The target is a PqqD family protein from an unclassified Paenibacillus, and the sequence shown may be a single domain of it. The binding site spans a stretch of strand, parts of the helices beside it and nearby loops.

Target sequence: MEGVVYPLPCTFHSNTNKIGAWPMILKQNMFVQLRIINKIKYLAINQHIFELDEVGELVWDSIDGATSLEAIVHRIADQYKMPSEEIHKDIASFVKDLEKYELVEVERE

The binder is a nanobody of 116 residues.

Starting sequence: EVQLVESGGGLVQAGGSLRLSCAASGSISRSYSVGWYRQAPGKQRVVVASIISALMKVYSNSVKGRFTISRDNAKNTVYLQMNSLKPEDTAVYYCWLEDDDDDEYWGQGTQVTVSS

Predicted starting complex, target first:
């Protein structure tokens, strides 16, 4: 792995927020640029372009500095009429990656 | 333990297209991240495109609009469609996978050479 250049989040491992701390509140990183081109939403930061699917967009739009991860999961599970456990695994993995790529920050109190 | 095997590299003229394939030796969970990195001569290996946790695709700015990553979970295969190729895309392309334990797996690489 030495000599391999990763996106910044891949090389930044110190004290990342633990996935599963569901009362945790997240907010979008202020440096993320949002673009909508031909009805497709793209996020840009750190020389990378992120394309979200439908569920990913709903999670992203729900990260507002006030809504808990638990509330986001329940809202999406209700909207898709799916078991919360199945949606929870996808969203937890996704949120971990959002933090890894610095797209979101933990809201400080 | 996952083994990754790349194929589809070769020599192509600028403006042409190639499709890379990466076959994995087992079921790839949809929560795993999969993707492609490349290393040009004398340069560091850098991300090209990846599928992160089934909900997000990541592209480097230099390839967005020209390259498309996709996966076929039934075949445990990841693809990189490369269009409008440029000489600066010349590199060894590596398949990459990160599992739920943050363990990384790499293929041996496939050479892509784009002539002007």
């Amino acid at each position: 792995m030495e000599g391999v250049v990763y996106p910044l989040p891949c090389t930044f491992h110190s004290n990342t927020n633990k996935i599963g701390a569901w009362p945790m509140i997240l907010k979008q990183n202020m440096f993320v640029q949002l673009r909508i081109i031909n009805k497709i939403k793209y996020l840009a930061i750190n020389q990378h372009i992120f394309e979200l699917d439908e569920v990913g967009e709903l999670v992203w739009d729900s990260i507002d500095g006030a809504t808990s991860l638990e509330a986001i999961v329940h809202r999406i599970a209700d909207q898709y009429k799916m078991p919360s456990e199945e949606i929870h695994k996808d969203i937890a993995s996704f949120v971990k990656d959002l933090e890894k790529y610095e797209l979101v920050e933990v809201e400080r109190e | 333990e996952v083994q990754l095997v790349e194929s589809g590299g070769g020599l192509v003229q600028a403006g042409g297209s190639l499709r890379l394939s990466c076959a994995a030796s087992g079921s790839i969970s949809r929560s795993y991240s999969v993707g492609w990195y490349r290393q040009a001569p004398g340069k560091q290996r850098v991300v090209v495109a990846s599928i992160i946790s089934a909900l997000m695709k990541v592209y480097s700015n230099s390839v967005k609009g020209r390259f498309t990553i996709s996966r076929d979970n039934a075949k445990n295969t990841v693809y990189l469609q490369m269009n409008s190729l440029k000489p600066e895309d010349t590199a060894v392309y590596y398949c990459w996978l990160e599992d739920d334990d943050d363990d990384e797996y790499w293929g041996q690489g496939t050479q892509v050479t784009v002539s002007s």

Both chains are numbered sequentially, not by an antibody scheme. All structures and binding outcomes here come from computation rather than measurement. Each variant is made from the working design, the best so far, and compared with it.

## Variant 1: M56L

Problem: What does M56L, in the binder's CDR2, do to predicted binding?

Solution: Computed binding goes down sharply. M56 nestles among the target's F50, L52, F94, L98 and L103, whereas with leucine the complex cannot be modelled reliably. Both side chains are hydrophobic, so shape probably matters: flexible, unbranched methionine may reach where forked leucine cannot. M56 stays.

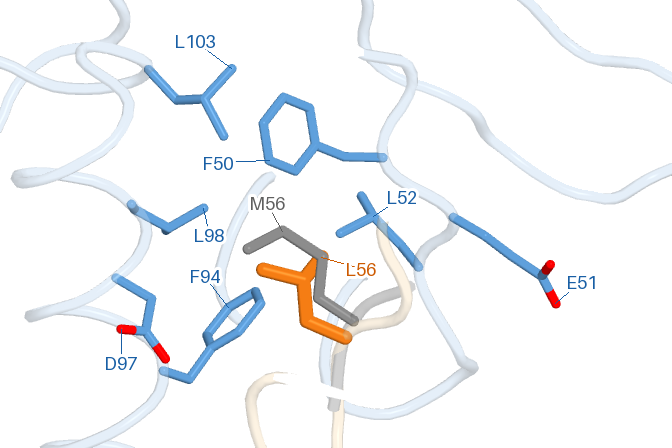
M56L beside the target's F50, L52, F94, L98 and L103, with the old side chain gray, the new one orange and target residues blue. Only one of the repeated predictions is pictured each time, with dashes for its possible hydrogen bonds; the text follows the consensus of the predictions, so the two can differ.

## Variant 2: K57Y

Problem: K57Y trades a positive charge in CDR2 for an aromatic ring. How does the variant fare?

Solution: It is predicted to bind worse. Either residue forms a backbone hydrogen bond with the target's E51, so the contacts do not explain the drop. Lysine may simply be the better neighbour for that acidic residue, and it is retained.

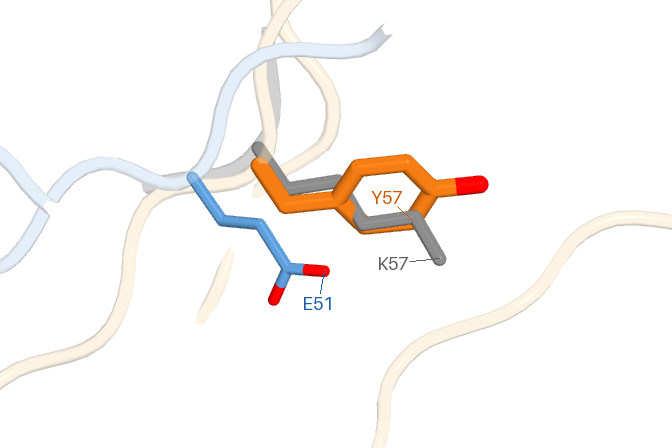
K57Y with the target's E51.

## Variant 3: V58T

Problem: How much does V58T, which replaces a methyl with a hydroxyl in CDR2, matter?

Solution: The modelled interaction gets much weaker. V58 rests against the target's H48 and F50, but the threonine variant has no dependable placement. The two residues are nearly the same shape, which suggests that a polar group is unwelcome against these rings. Valine remains.

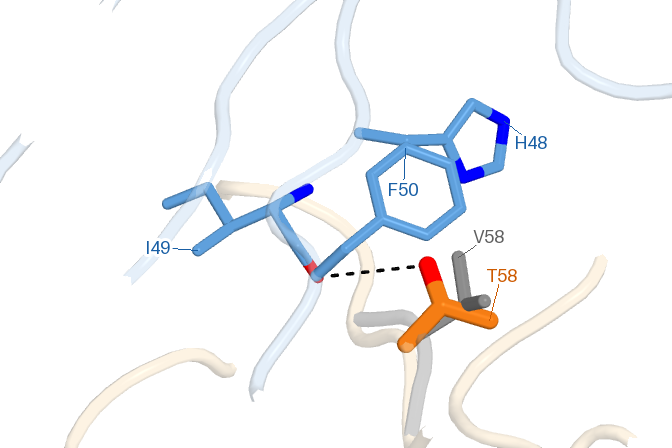
V58T alongside the target's H48, I49 and F50.

## Variant 4: E98L

Problem: What follows when E98L removes a negative charge from CDR3?

Solution: Computed binding goes down. The binder's E98 forms a salt bridge with the target's K100, while also lying near the like charge of the target's D97. With leucine, the binding mode becomes uncertain. The attraction apparently outweighs the repulsion, and the working design keeps E98.

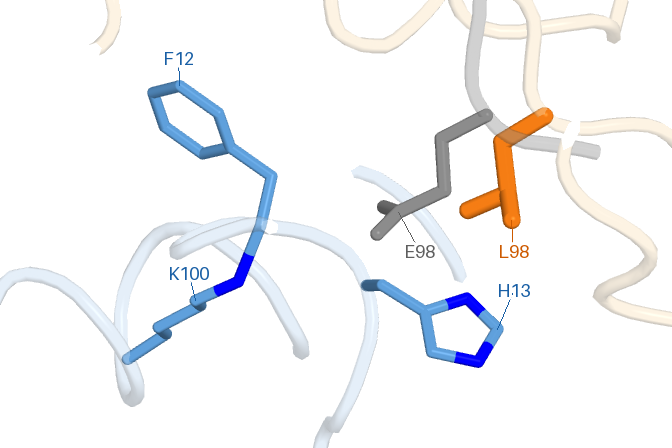
E98L with the target's F12, H13 and K100.

## Variant 5: S50Y

Problem: S50Y enlarges a side chain at the start of CDR2. What is the effect?

Solution: The variant is predicted to bind far worse. The binder's S50 has no lasting contact with the target, and tyrosine leaves the model without a convincing complex. No lost contact accounts for this, though the ring might crowd the interface or disturb the nanobody's own loops. The mutation is dropped.

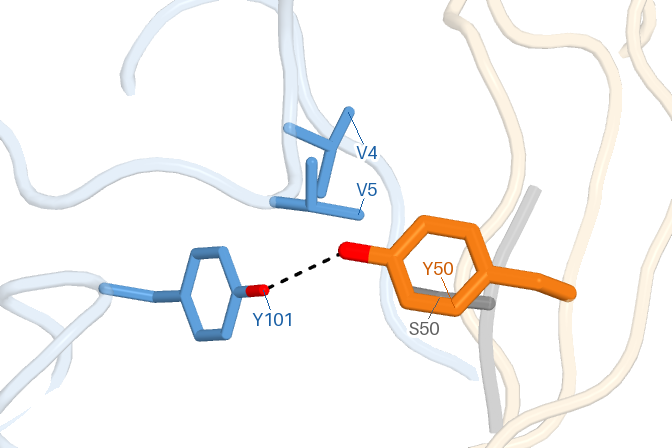
S50Y with the target's V4, V5 and Y101.

## Variant 6: Y59F

Problem: Does it make a difference when Y59F takes a hydroxyl off a CDR2 ring?

Solution: Yes, computed binding goes up. The backbone hydrogen bond to the target's I49 is the same before and after, so the contacts leave the gain unexplained. Perhaps a wholly nonpolar ring sits more comfortably beside that isoleucine. Y59F enters the working design.

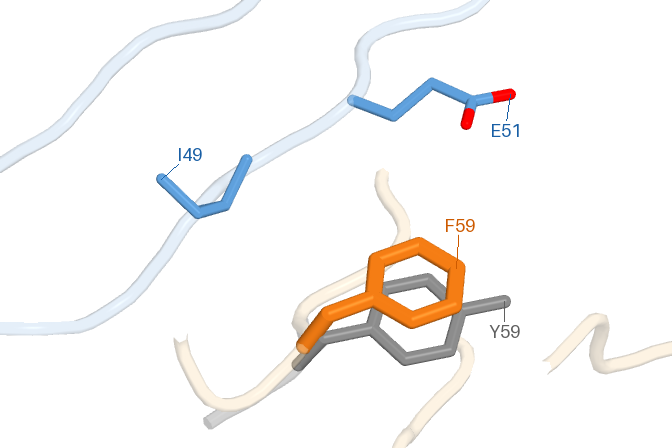
Y59F next to the target's I49 and E51.

## Variant 7: S31D

Problem: What comes of adding a negative charge to CDR1 with S31D?

Solution: Predicted binding is about the same. S31 only grazes the target's K89 and S93. Aspartate makes a salt bridge with K89 but also comes close to the target's acidic D90, and the two effects may cancel. Elsewhere, the binder's L55 gains contact with target D53, and its E98 is no longer close to target D97. The working design is unchanged.

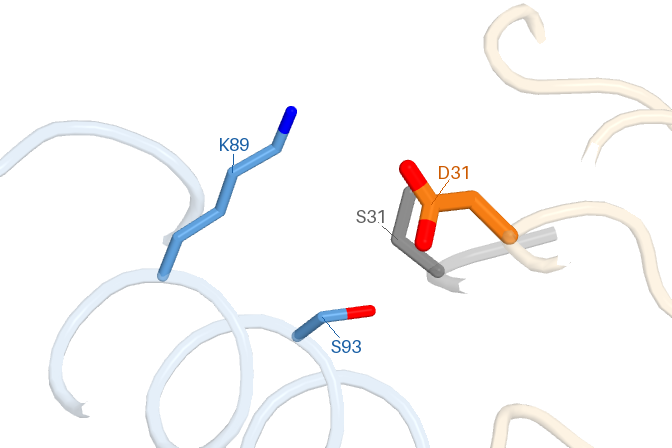
S31D near the target's K89 and S93.

## Variant 8: S53P

Problem: S53P puts a proline into CDR2. How does the model respond?

Solution: The modelled interaction weakens greatly. The binder's S53 hydrogen bonds to the target's S93 and D97, while the proline variant finds no trustworthy fit. Proline has no hydrogen bond donor and restricts the backbone, either of which could unsettle the loop. Serine is kept.

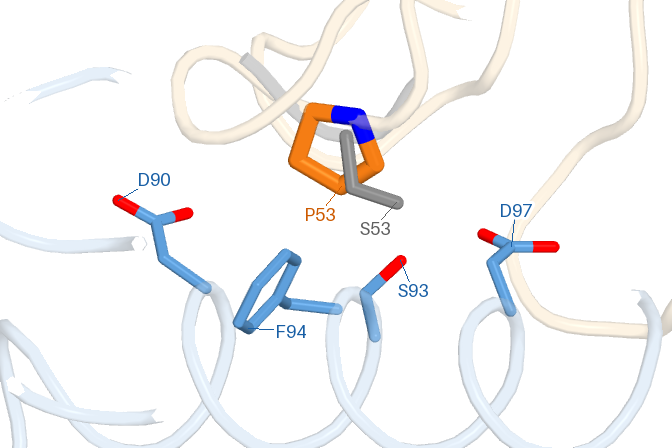
S53P with the target's D90, S93, F94 and D97.

## Variant 9: F59A

Problem: What happens when F59A cuts a CDR2 side chain back to a methyl group?

Solution: Computed binding falls steeply. F59 bonds to the target's I49 through its backbone, which alanine could in principle do too, yet the variant's position on the target becomes unclear. The ring may support the local structure that lines up this bond. F59 stays.

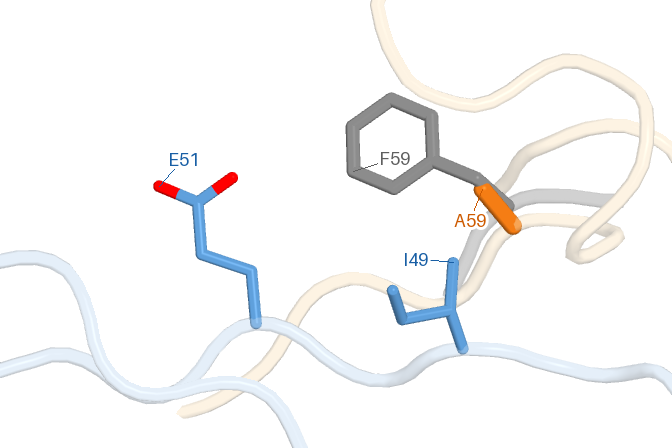
F59A beside the target's I49 and E51.

## Variant 10: L55H

Problem: L55H swaps a hydrophobic CDR2 residue for a polar ring. Is that a gain or a loss?

Solution: The variant is predicted to bind better. Leucine touches the target's V55 and F94 and makes a backbone hydrogen bond with its D53. Histidine preserves all this, and also lies against the target's D53 and D90 and hydrogen bonds to both. It seems well matched to a spot that is part greasy and part acidic. Elsewhere, a salt bridge forms between binder K64 and target E51, and one between binder R30 and target D90 is lost. L55H is carried forward.

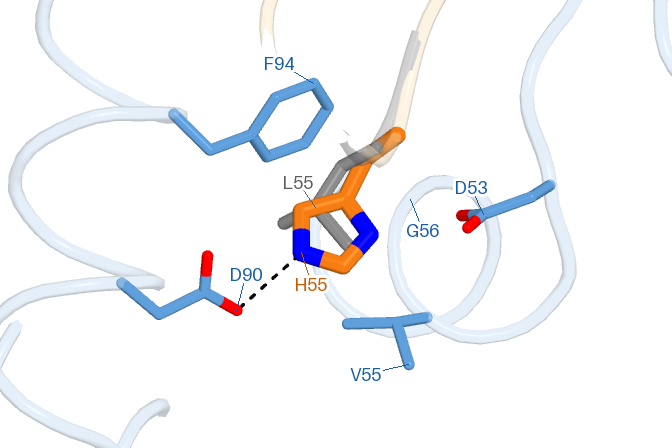
L55H among the target's D53, V55, G56, D90 and F94.

## Variant 11: S53N

Problem: How does S53N, a somewhat longer polar side chain in CDR2, compare?

Solution: The modelled interaction gets stronger. In the current working design, the binder's S53 only brushes the target's F94 and D97. Asparagine hydrogen bonds to D97, probably helped by the longer reach of its amide. The binder's H55 also gains contact with the target's Y6. S53N joins the working design.

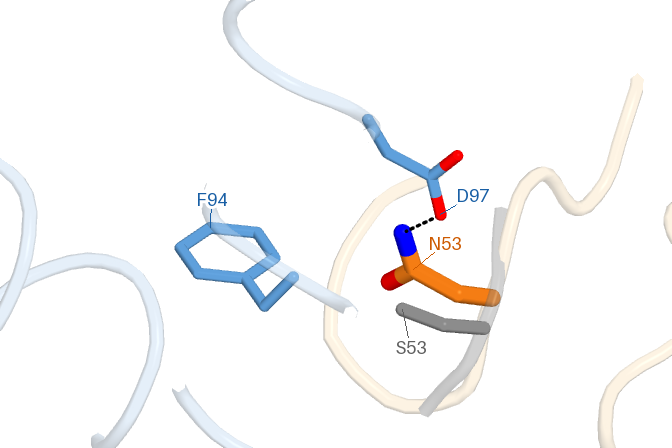
S53N with the target's F94 and D97.

## Variant 12: N53L

Problem: N53L keeps roughly the same size at this CDR2 position but makes it nonpolar. What results?

Solution: Computed binding goes down a long way. Leucine leans on the target's S93 and F94 but cannot hydrogen bond to its D97. The binder's H55, M56 and D102 lose their contacts with the target's Y6, D97 and K100, respectively, and binder E98 ends up near the like charge of D97. A hydrogen bond donor seems more useful here than hydrophobic contact, and N53 remains.

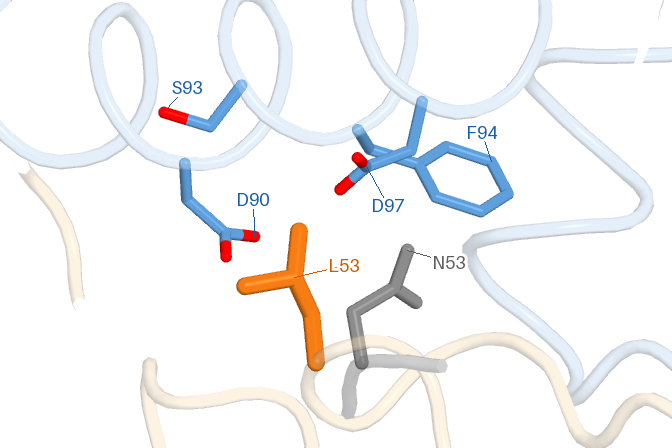
N53L with the target's D90, S93, F94 and D97.

## Variant 13: V58L

Problem: What does an extra carbon in CDR2, from V58L, do?

Solution: The modelled interaction holds roughly steady. Like valine, leucine sits against the target's H48 and F50, and the binder's I52 now touches F50 too. Taken with V58T, this suggests that being nonpolar matters more here than exact size. The working design keeps valine.

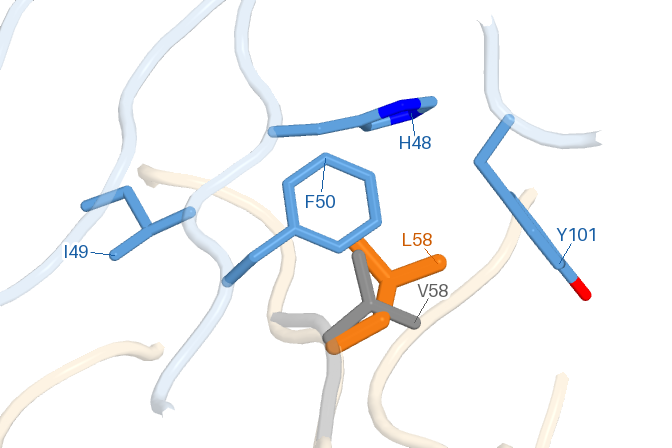
V58L by the target's H48, I49, F50 and Y101.

## Variant 14: S29G

Problem: S29G removes a side chain from CDR1. How does predicted binding respond?

Solution: Computed binding hardly moves. S29 hydrogen bonds to the backbone of the target's M1, while glycine makes no persistent contact. A bond to a chain end, which is often mobile, is probably worth little. The mutation is not adopted.

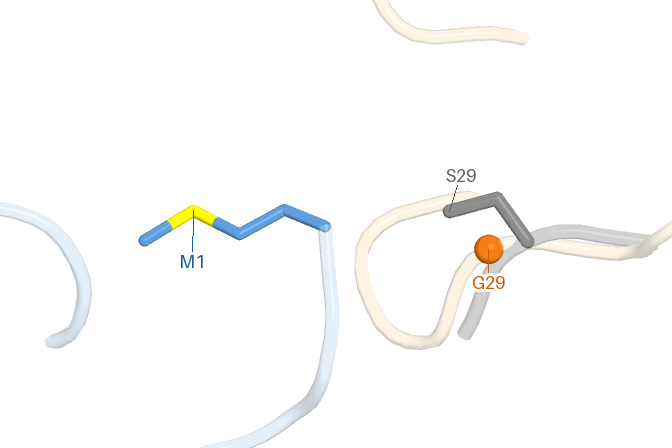
S29G with the target's M1.

## Variant 15: E98D

Problem: What is the effect of shortening an acidic CDR3 residue with E98D?

Solution: The variant is predicted to bind about equally well. Aspartate forms the same salt bridge with the target's K100 that glutamate does. Given the drop with E98L, the charge appears to count for more than the length. E98 stays.

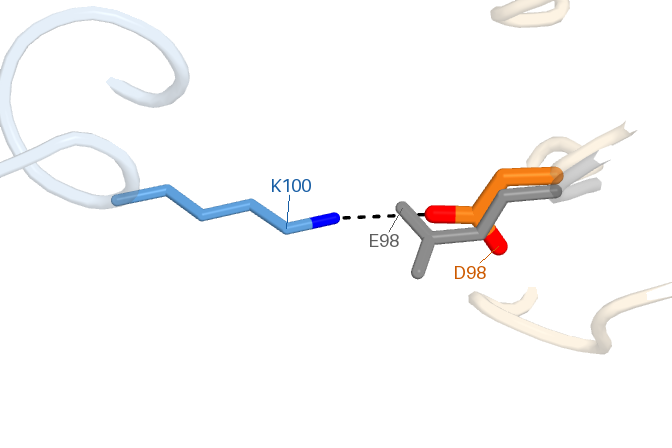
E98D and the target's K100.

## Variant 16: I52F

Problem: I52F brings a larger hydrophobic side chain into CDR2. How does it fare?

Solution: The modelled interaction becomes far weaker. Both residues lie against the target's D97 and Y101, and the binder's V58 even gains contact with Y101. However, the binder's M56 loses the target's L98 and L103, and its H55 loses the target's Y6. The ring may act as a wedge that keeps M56 from seating fully. Isoleucine is retained.

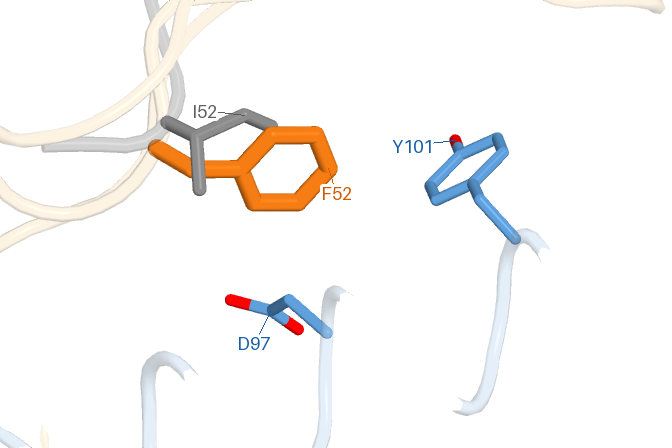
I52F with the target's D97 and Y101, the old binder overlaid on the new pose.

## Variant 17: R30Y

Problem: What changes when R30Y replaces a positive charge in CDR1 with a ring?

Solution: Predicted binding is essentially unchanged. R30 only skims the target's M1, E2 and G3, and tyrosine has no regular partner on the target. Little seems to be lost or gained, so R30 stays.

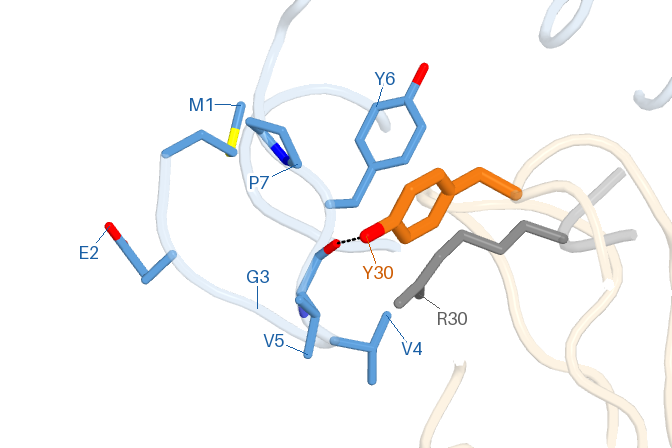
R30Y beside the target's M1 through P7.

## Variant 18: S29W

Problem: S29W places the largest side chain in CDR1. What does that do?

Solution: Computed binding stays about level. The hydrogen bond from S29 to the target's M1 disappears, and tryptophan finds no stable contact in return. Elsewhere, binder K57 settles against target E51. With both glycine and tryptophan tolerated, this position looks peripheral. Serine remains.

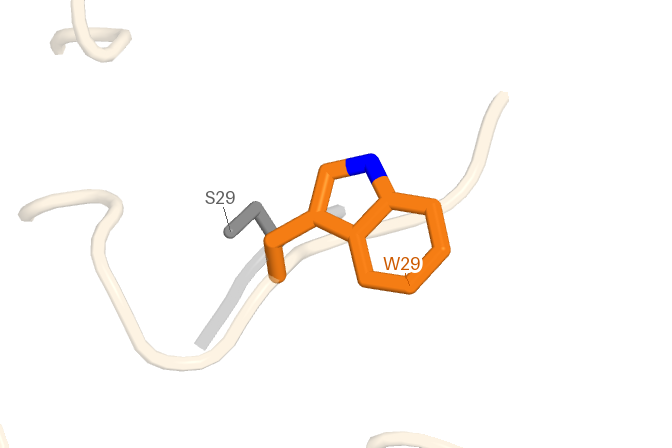
S29W, with the old binder overlaid on the new pose and no target residue near enough to draw.

## Variant 19: F59P

Problem: How does F59P, exchanging an aromatic CDR2 residue for proline, compare?

Solution: The variant is predicted to bind much worse. Proline touches the target's I49, but the backbone hydrogen bond is gone, as expected for a residue with no backbone NH. The nanobody shifts: its V47 and V58 leave the target's H48, and its H55 leaves the target's Y6. New contacts from binder N53 to target F94 and from binder D100 to target K96 apparently do not compensate. F59 is kept.

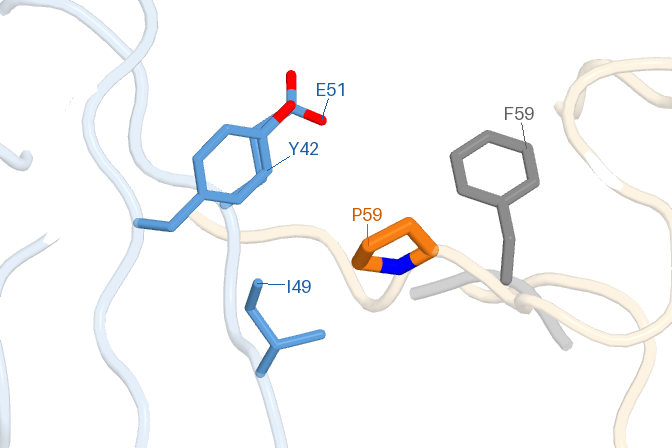
F59P with the target's Y42, I49 and E51, the old binder overlaid on the new pose.

## What the target wants

The best design carries S53N, L55H and Y59F. It is predicted to bind far better than the starting nanobody, and its interface is modelled with confidence.

Final sequence: EVQLVESGGGLVQAGGSLRLSCAASGSISRSYSVGWYRQAPGKQRVVVASIINAHMKVFSNSVKGRFTISRDNAKNTVYLQMNSLKPEDTAVYYCWLEDDDDDEYWGQGTQVTVSS

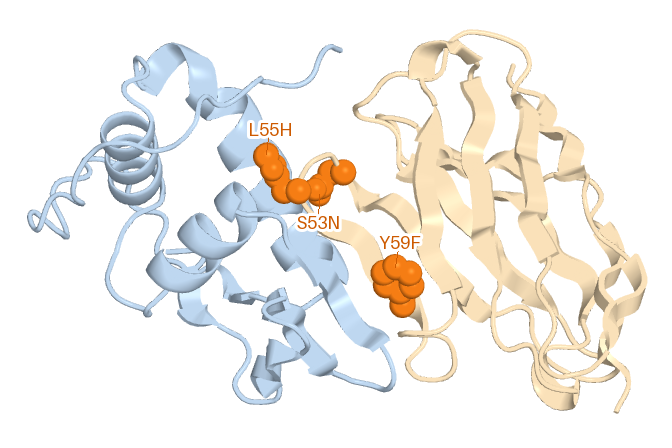
The whole final complex, with the target pale blue, the binder pale orange and the side chains that differ from the start as orange spheres.

The predictions favor an interface carried by CDR2 and the framework just after it. The backbone of binder residues 55, 57, 59 and 61 pairs with the target's D53, E51, I49 and Q47, like an added strand. Along this stretch, lysine is preferred to tyrosine at binder position 57, and phenylalanine does best of the residues tried at 59.

For hydrophobic contact, the predictions favor methionine at binder position 56, reaching among the target's F50, L52, F94, L98 and L103. They also favor isoleucine at 52, against target D97 and Y101, and valine or leucine at 58, against target H48 and F50.

The target's acidic residues are best met by hydrogen bond donors: histidine at binder position 55 for D53 and D90, and asparagine at 53 for D97. The target's K100 suits either acidic residue at binder position 98. CDR1 positions 29 to 31 are indifferent to the mutations tried.

In the binder, the predictions argue against proline at 53 or 59, alanine at 59, threonine at 58, leucine at 53, 56 or 98, and the added bulk of tyrosine at 50 or phenylalanine at 52.